# Fitting a minibinder to a DUF1330 protein

An arginine sits at the end of a strand in the DUF1330 domain-containing protein from Betaproteobacteria, with other arginines nearby and a pair of glycines just after it. This site was the target of an 88-residue minibinder. All structures and binding outcomes described here came from computation, and none was measured.

Target sequence: MPAYVITEIEVTDPKGYEAYRARVGKSLEEFGARFLVRGGDVDVLEGDWQPRRIVMCVFDDMDTARRWYRSDGYQELKRLRQNTATMNMVAVEGV

Starting binder: SLEGYSGAMQERIKMAIESNADRRLDRLEARGEKITPNTMDQAEMNATDYYESMDEEQLQAALEQYLRDEEEDRRTGHIHKYYRHHHQ

Co-folded model of the target and the binder:
């Protein structure tokens, strides 16, 4: 079953965020993941949630998504972004 | 990646990105959101990622839509509020 990693991102320092933004794609590719949504326009259809940036990636399975997140490579990228953006990130099993 | 395109094509893509960012800001403003420098920077970053994530066919379709939107804007007199110096 594929896994989807969905991230809502609030960028507070766009210049500093660039280091993460430029490198995270390669981190995902190393685990066989692909972007499905990156920078697409957000239309809020109902509710109070007003996300500015949503990223969605697909992995072969949940274990692969977990290994990516916990990898030394990604954790270094997480440190790079830590003071430039806040994120709400989930991994969801698909069909 | 945009690196494989000619300088003229890269400039056209840049203009499309900026038009796309401006439309995002128009939609936020229409919802009553205040447009700040941070909001503008995020719209540009998102529009850049959107175009840069496209394959060649998707990019061609997006550029065709940009040209249609630009022609419609000229015909109706629409003025883009978000403006960057894309030409010197």
């Amino acid at each position: 079953m594929p896994a989807y990693v969905i991230t809502e991102i609030e960028v507070t320092d766009p210049k500093g965020y660039e280091a993460y933004r430029a490198r995270v794609g390669k981190s995902l590719e190393e685990f066989g993941a692909r972007f499905l949504v990156r920078g697409g326009d957000v239309d809020v259809l109902e509710g109070d949630w007003q996300p500015r940036r949503i990223v969605m990636c697909v992995f072969d399975d949940m274990d692969t998504a977990r290994r990516w997140y916990r990898s030394d490579g990604y954790q270094e990228l997480k440190r790079l972004r830590q003071n430039t953006a806040t994120m709400n990130m989930v991994a969801v099993e698909g069909v | 990646s945009l690196e494989g395109y000619s300088g003229a094509m890269q400039e056209r893509i840049k203009m499309a990105i900026e038009s796309n960012a401006d439309r995002r800001l128009d939609r936020l403003e229409a919802r009553g959101e205040k447009i700040t420098p941070n909001t503008m920077d995020q719209a540009e970053m998102n529009a850049t990622d959107y175009y840069e994530s496209m394959d060649e066919e998707q990019l061609q379709a997006a550029l065709e839509q940009y040209l249609r939107d630009e022609e419609e804007d000229r015909r109706t007199g629409h003025i883009h509020k978000y403006y960057r110096h894309h030409h010197q």

That arginine, the target's Arg38, faced the binder's second helix in the starting model, while the first helix reached toward the neighboring target loop. A script chose the swaps, making each mutant from the best design so far.

## The arginine cluster and the glycine loop

Arg24Gly/Asp49Leu sharply lowered predicted affinity. The binder's Asp49 had formed salt bridges with the target's Arg21, Arg38 and Arg53, while binder Arg24 had hydrogen-bonded to the backbone of target Gly39. The mutant could not be placed reliably. Leucine cannot balance a cluster of positive charges, a likely cause, though glycine may also have loosened the first helix.

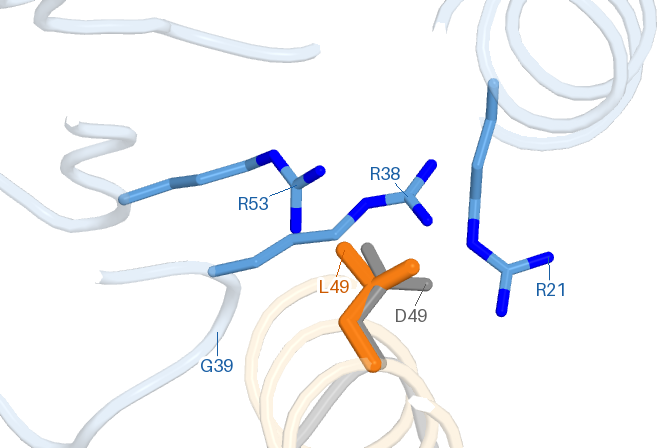
Asp49Leu laid onto the earlier pose, with the old side chain in gray, the new one in orange, and target Arg21, Arg38 and Arg53 in blue. Throughout, dashed lines are the polar contacts of just the one model drawn; the discussion ignores those that don't recur across predictions.

Arg24Gln/Ser53Tyr was predicted to impair binding. Glutamine lost the hydrogen bond to target Gly39 and only grazed target Asp41, against which arginine had rested. Tyrosine reached target Phe35 and bonded to its backbone. That gain may have been outweighed by a looser hold on the glycine loop, where binder Tyr50 also slipped off Gly39.

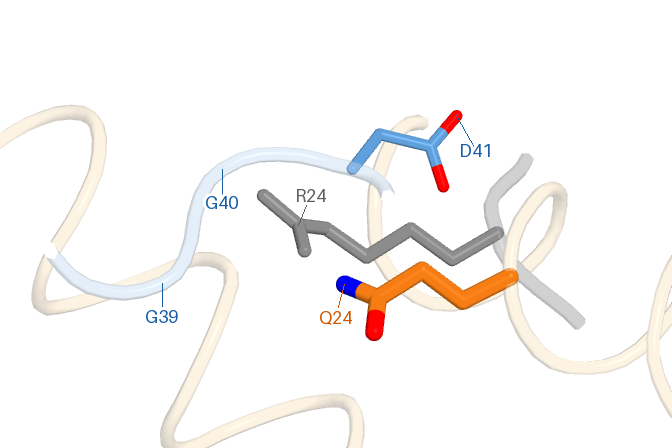
Arg24Gln beside target Gly39, Gly40 and Asp41.

With Leu28Lys/Tyr50Glu, predicted affinity fell steeply, and no dependable pose emerged. The binder's Leu28 had brushed target Arg52, so lysine may have met repulsion there. Binder Tyr50 had covered target Gly39 and Gly40 and made a backbone-to-backbone hydrogen bond with Arg38. Those glycines offer glutamate no opposite charge, but either swap could have been responsible.

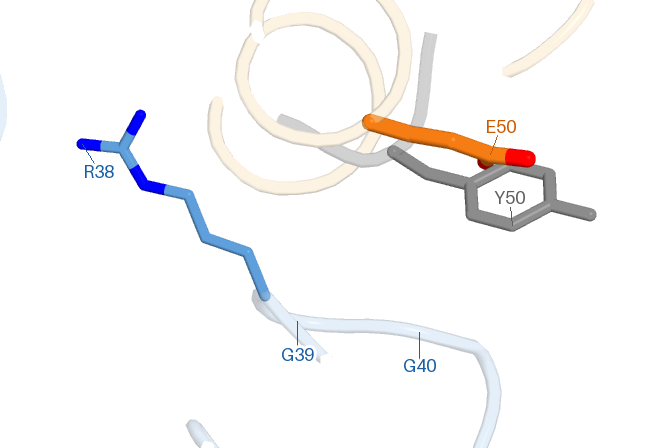
Tyr50Glu with target Arg38, Gly39 and Gly40.

Arg24Leu/Tyr50Pro left predicted affinity about the same and was not kept. Leucine still leaned on target Asp41 but lacked the bond to Gly39, and proline only skimmed target Arg38 and the glycines. New links from binder Arg27 to target Asp43 and from binder Arg31 to target Gln50 may have compensated. Neither original side chain appeared indispensable.

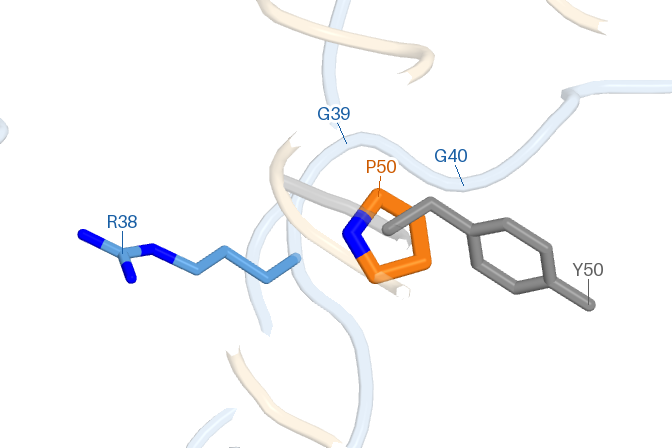
Tyr50Pro next to target Arg38, Gly39 and Gly40.

## Along the two binder helices

Asp41Leu/Ser53Asp reduced predicted affinity. Leucine lay against target Pro14, as the binder's Asp41 had, while position 53 traded a faint contact with target Arg38 for one with Phe35. These contacts explain little, although a carboxylate could be a poor neighbor for a nonpolar ring.

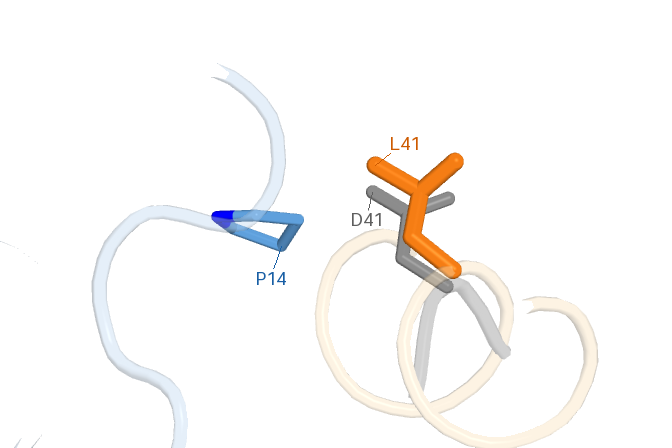
The binder's Asp41Leu swap beside target Pro14.

Arg31Tyr made no appreciable difference to predicted binding. This arginine in the first helix had only a glancing contact with target Val42, and tyrosine found no lasting partner, so little seemed to be at stake.

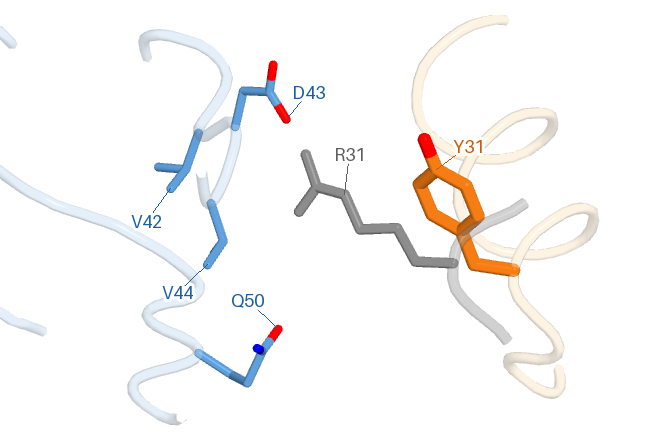
Arg31Tyr near target Val42, Asp43 and Gln50.

Arg31Met/Asp49Gln was predicted to impair binding severely, and the starting design remained the best so far. The model gave no trustworthy placement. Glutamine can form hydrogen bonds but lacks the charge that paired aspartate with the target's arginines. Since position 31 had tolerated tyrosine, the lost charge at 49 was the likelier cause.

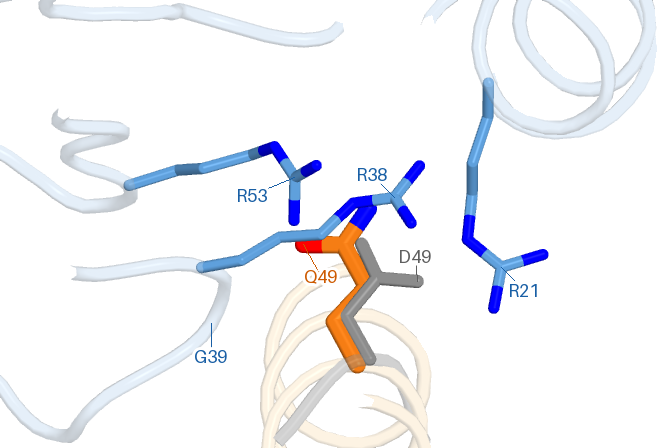
Asp49Gln overlaid on the earlier pose, among target Arg21, Arg38 and Arg53.

Pro37Glu/Gln42Asn raised predicted affinity and became the best design so far. The binder's Gln42 had rested against target Val11, and the shorter asparagine hydrogen-bonded to that residue's backbone. Position 37 had no steady target contact before or after. A better-placed amide could explain the gain, but replacing proline may also have altered the start of the second helix.

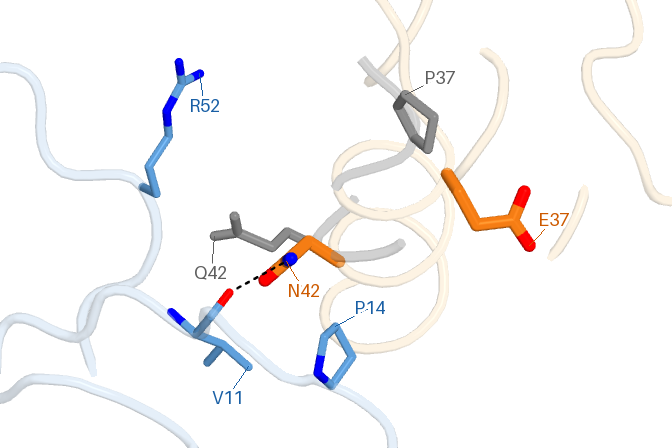
Gln42Asn and Pro37Glu with target Val11, Pro14 and Arg52.

Predicted affinity held level with Met40Ile, which was set aside. Neither side chain engaged the target from this spot on the second helix. A salt bridge appeared between binder Asp41 and target Lys15, without evident benefit.

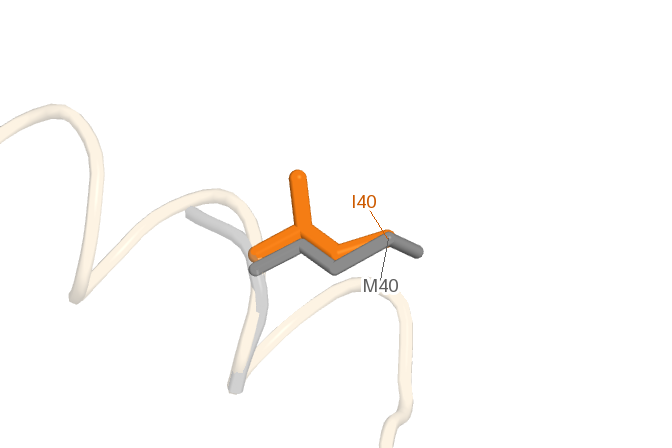
Met40Ile, with no target residue close enough to show.

Glu33His/Asp41Leu made predicted affinity fall. Histidine gave up the binder loop's salt bridge to target Arg52 and merely brushed Val42, while leucine touched target Val11 as well as Pro14. The binder shifted, gaining some contacts but pulling its Arg24 and Arg27 away from target Asp41. The lost charge pairs had plausibly helped set its orientation.

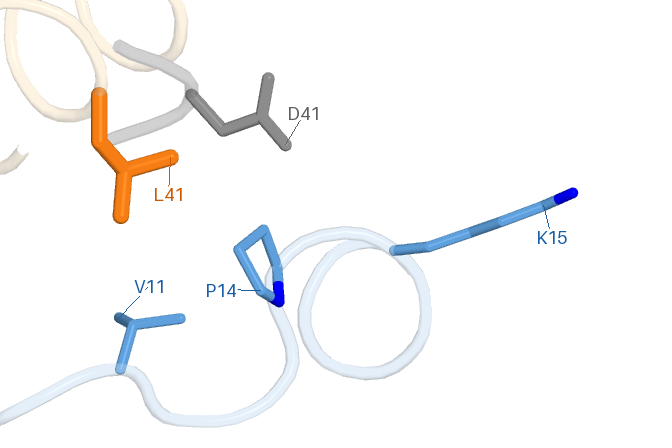
The binder's Asp41Leu swap near target Val11, Pro14 and Lys15.

Asp41Tyr/Asn42Leu was predicted to bind about as well as the best design so far and was not adopted. Tyrosine kept the contact with target Pro14. Leucine, lacking a polar side chain, lost the bond to target Val11 and settled against Arg52. A new hydrogen bond from binder Asn46 to that arginine's backbone may have offset the loss.

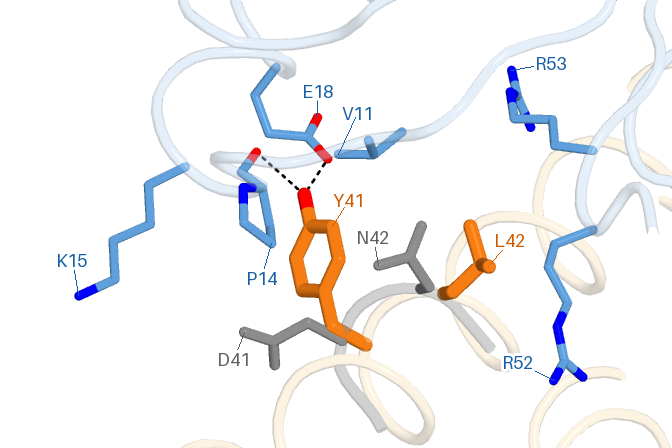
Asn42Leu and Asp41Tyr with target Val11, Pro14 and Arg52.

## The charged rim and the outer surface

Arg27Lys/Glu44Leu was predicted to improve binding, and both swaps were carried forward. Lysine preserved the salt bridge to target Asp41, and position 44 stayed clear of the target. Elsewhere, the binder's Glu37 and Asp41 gained salt bridges to target Lys15. Leucine favors helices and might have steadied this stretch, but neither swap was tested alone.

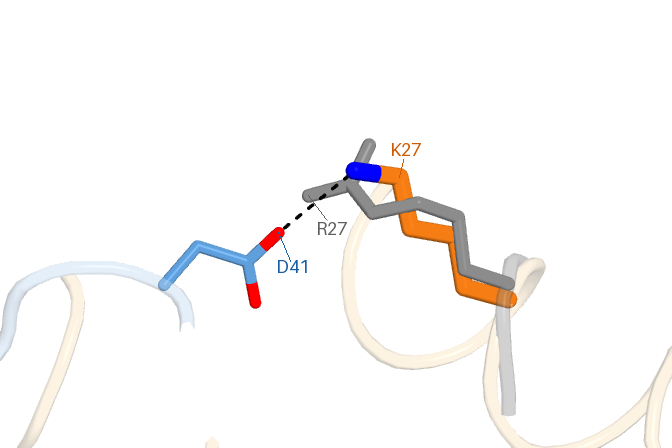
Arg27Lys opposite target Asp41.

After Arg24Lys/Glu37Lys, predicted affinity hardly moved, and the pair was dropped. The binder's Lys24 formed a salt bridge with target Asp41 in place of arginine's bond to Gly39. With the charge at 37 reversed, binder positions 37 and 41 both lost their bridges to target Lys15. Either the changes canceled or those bridges were worth little.

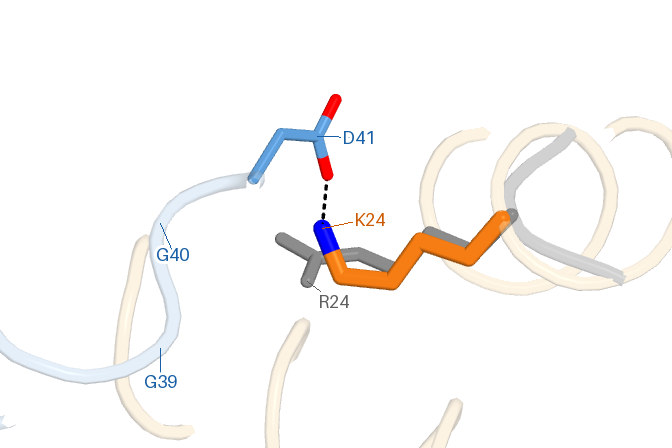
Arg24Lys beside target Gly39, Gly40 and Asp41.

Leu2Phe/Glu18Met was neutral for predicted binding and was not retained. These positions, in the binder's opening loop and first helix, made no lasting contact with the target in either form.

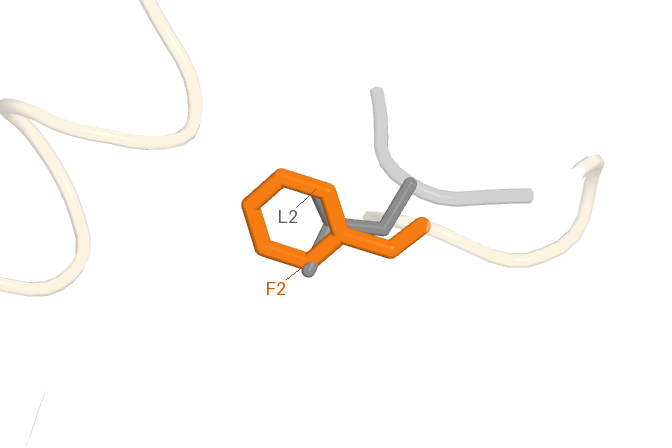
Leu2Phe, with no target residue near enough to draw.

## The target's helix and strands

Glu37Asp/Met45Tyr brought a large drop in predicted affinity. The binder's Met45 had nestled among target Val11, Tyr17, Arg21 and Arg53. Tyrosine kept only Arg21 from that group, instead lying against target Pro14 and bonding to its backbone. Its rigid ring probably fitted the hollow less well than flexible methionine. The bridges to target Lys15 also vanished, as did binder Asn38's hold on target Thr12 and Pro14.

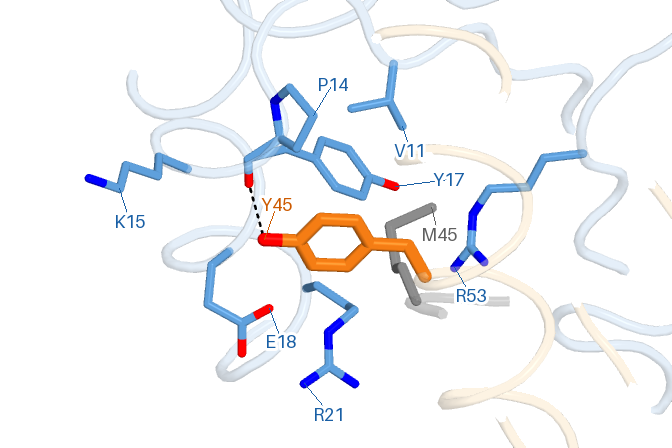
Met45Tyr among target Val11, Pro14, Tyr17, Arg21 and Arg53.

Glu37Asp alone left predicted affinity essentially unchanged, so glutamate stayed. The shorter side chain again lost its salt bridge to target Lys15. That loss was evidently tolerable, which pointed to Met45Tyr as the main problem in the previous mutant.

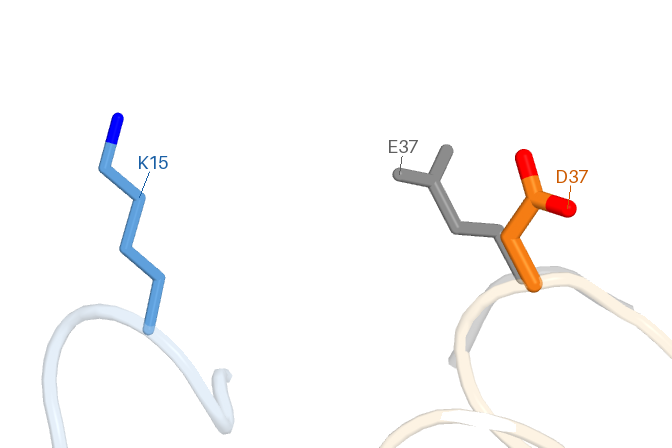
Glu37Asp near target Lys15.

With Ser53Ile, predicted affinity rose, giving a new best design so far. Serine had scarcely reached target Arg38, whereas isoleucine fitted against Phe35, Val37 and Arg38. Its branched hydrocarbon likely covered a nonpolar patch of strand that serine had left open.

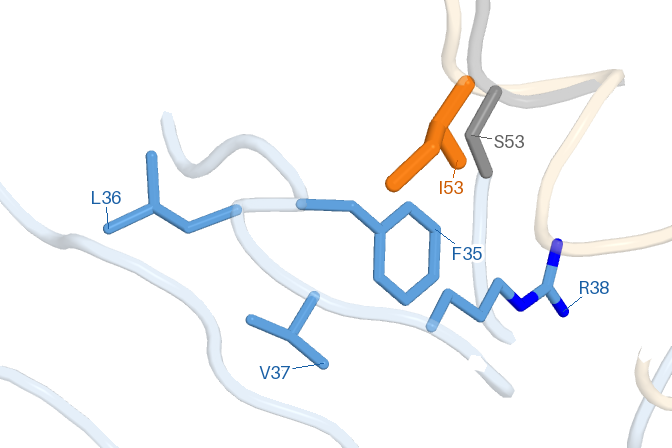
Ser53Ile against target Phe35, Val37 and Arg38.

Arg24Lys by itself had little effect on predicted affinity and was not carried forward. Lysine kept the hydrogen bond to target Gly39 and formed a salt bridge with target Asp41, suggesting that either positive side chain could serve this loop.

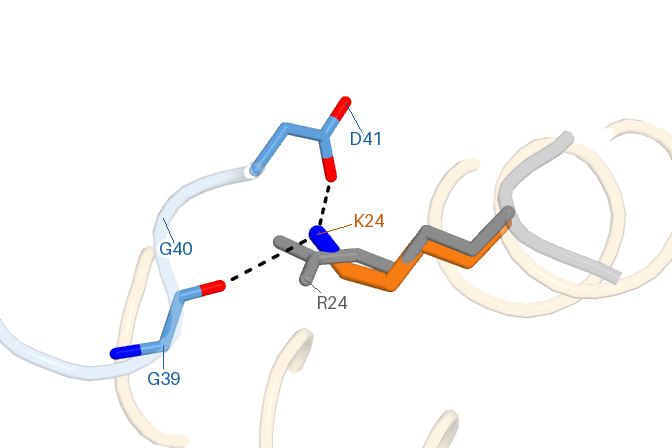
Arg24Lys with target Gly39, Gly40 and Asp41.

Asn38Arg/Asn42Phe was predicted to impair binding. Arginine preserved asparagine's contacts with target Thr12 and Pro14. Phenylalanine exchanged the hydrogen bond to target Val11 for packing against Val11, Arg52 and Arg53, and binder Arg24 lost touch with target Asp41. Leucine had been tolerated at 42 without that bond, so the cause may have been the ring's bulk or the added positive charge at 38.

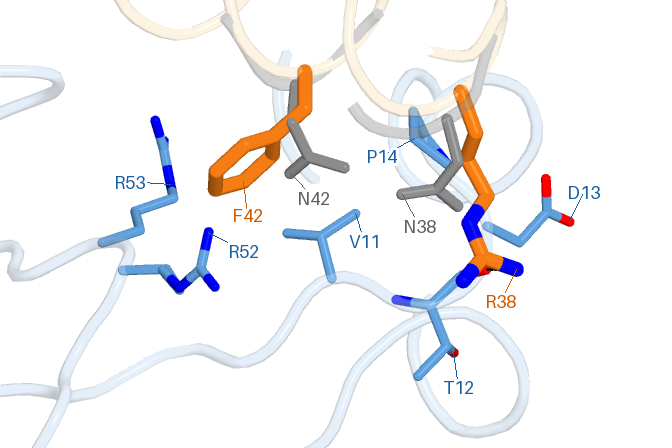
Asn38Arg and Asn42Phe with target Val11, Thr12, Pro14, Arg52 and Arg53.

## The whole interface

The best design overall carried Arg27Lys/Pro37Glu/Gln42Asn/Glu44Leu/Ser53Ile. Its predicted affinity was far above that of the start, and its interface was modelled with confidence.

Final binder: SLEGYSGAMQERIKMAIESNADRRLDKLEARGEKITENTMDNALMNATDYYEIMDEEQLQAALEQYLRDEEEDRRTGHIHKYYRHHHQ

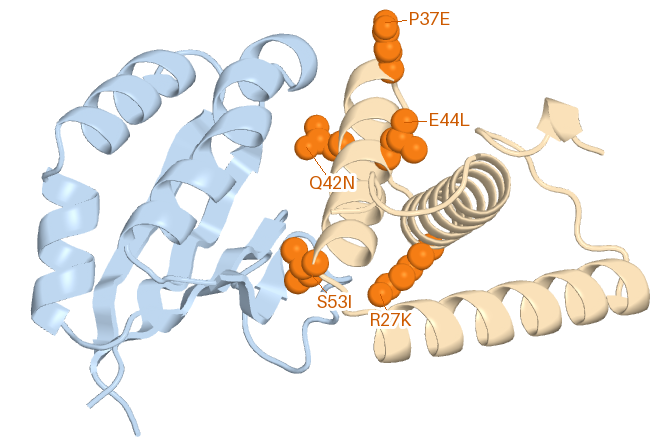
The final complex, with the target in pale blue, the binder in pale orange and side chains that differ from the start as orange spheres.

The predictions favor a binder whose second helix carries the interface. It should offer aspartate at 49 to the target's Arg21, Arg38 and Arg53, flexible methionine at 45 to the hollow by Val11 and Tyr17, and nonpolar isoleucine at 53 to Phe35 and Val37. Small amides at binder positions 38 and 42 suit the target backbone at Thr12 and Val11.

Around that core, the models favor glutamate at 33 for target Arg52 and positive side chains at 24 and 27 for target Asp41, with some latitude at 24. Salt bridges to target Lys15 appear optional. The clearest things to avoid are a neutral residue at 49 and a bulky ring at 45. On the weaker evidence of paired swaps, the predictions also disfavor acids at 50 or 53, leucine at 41, and large side chains at 38 and 42 together.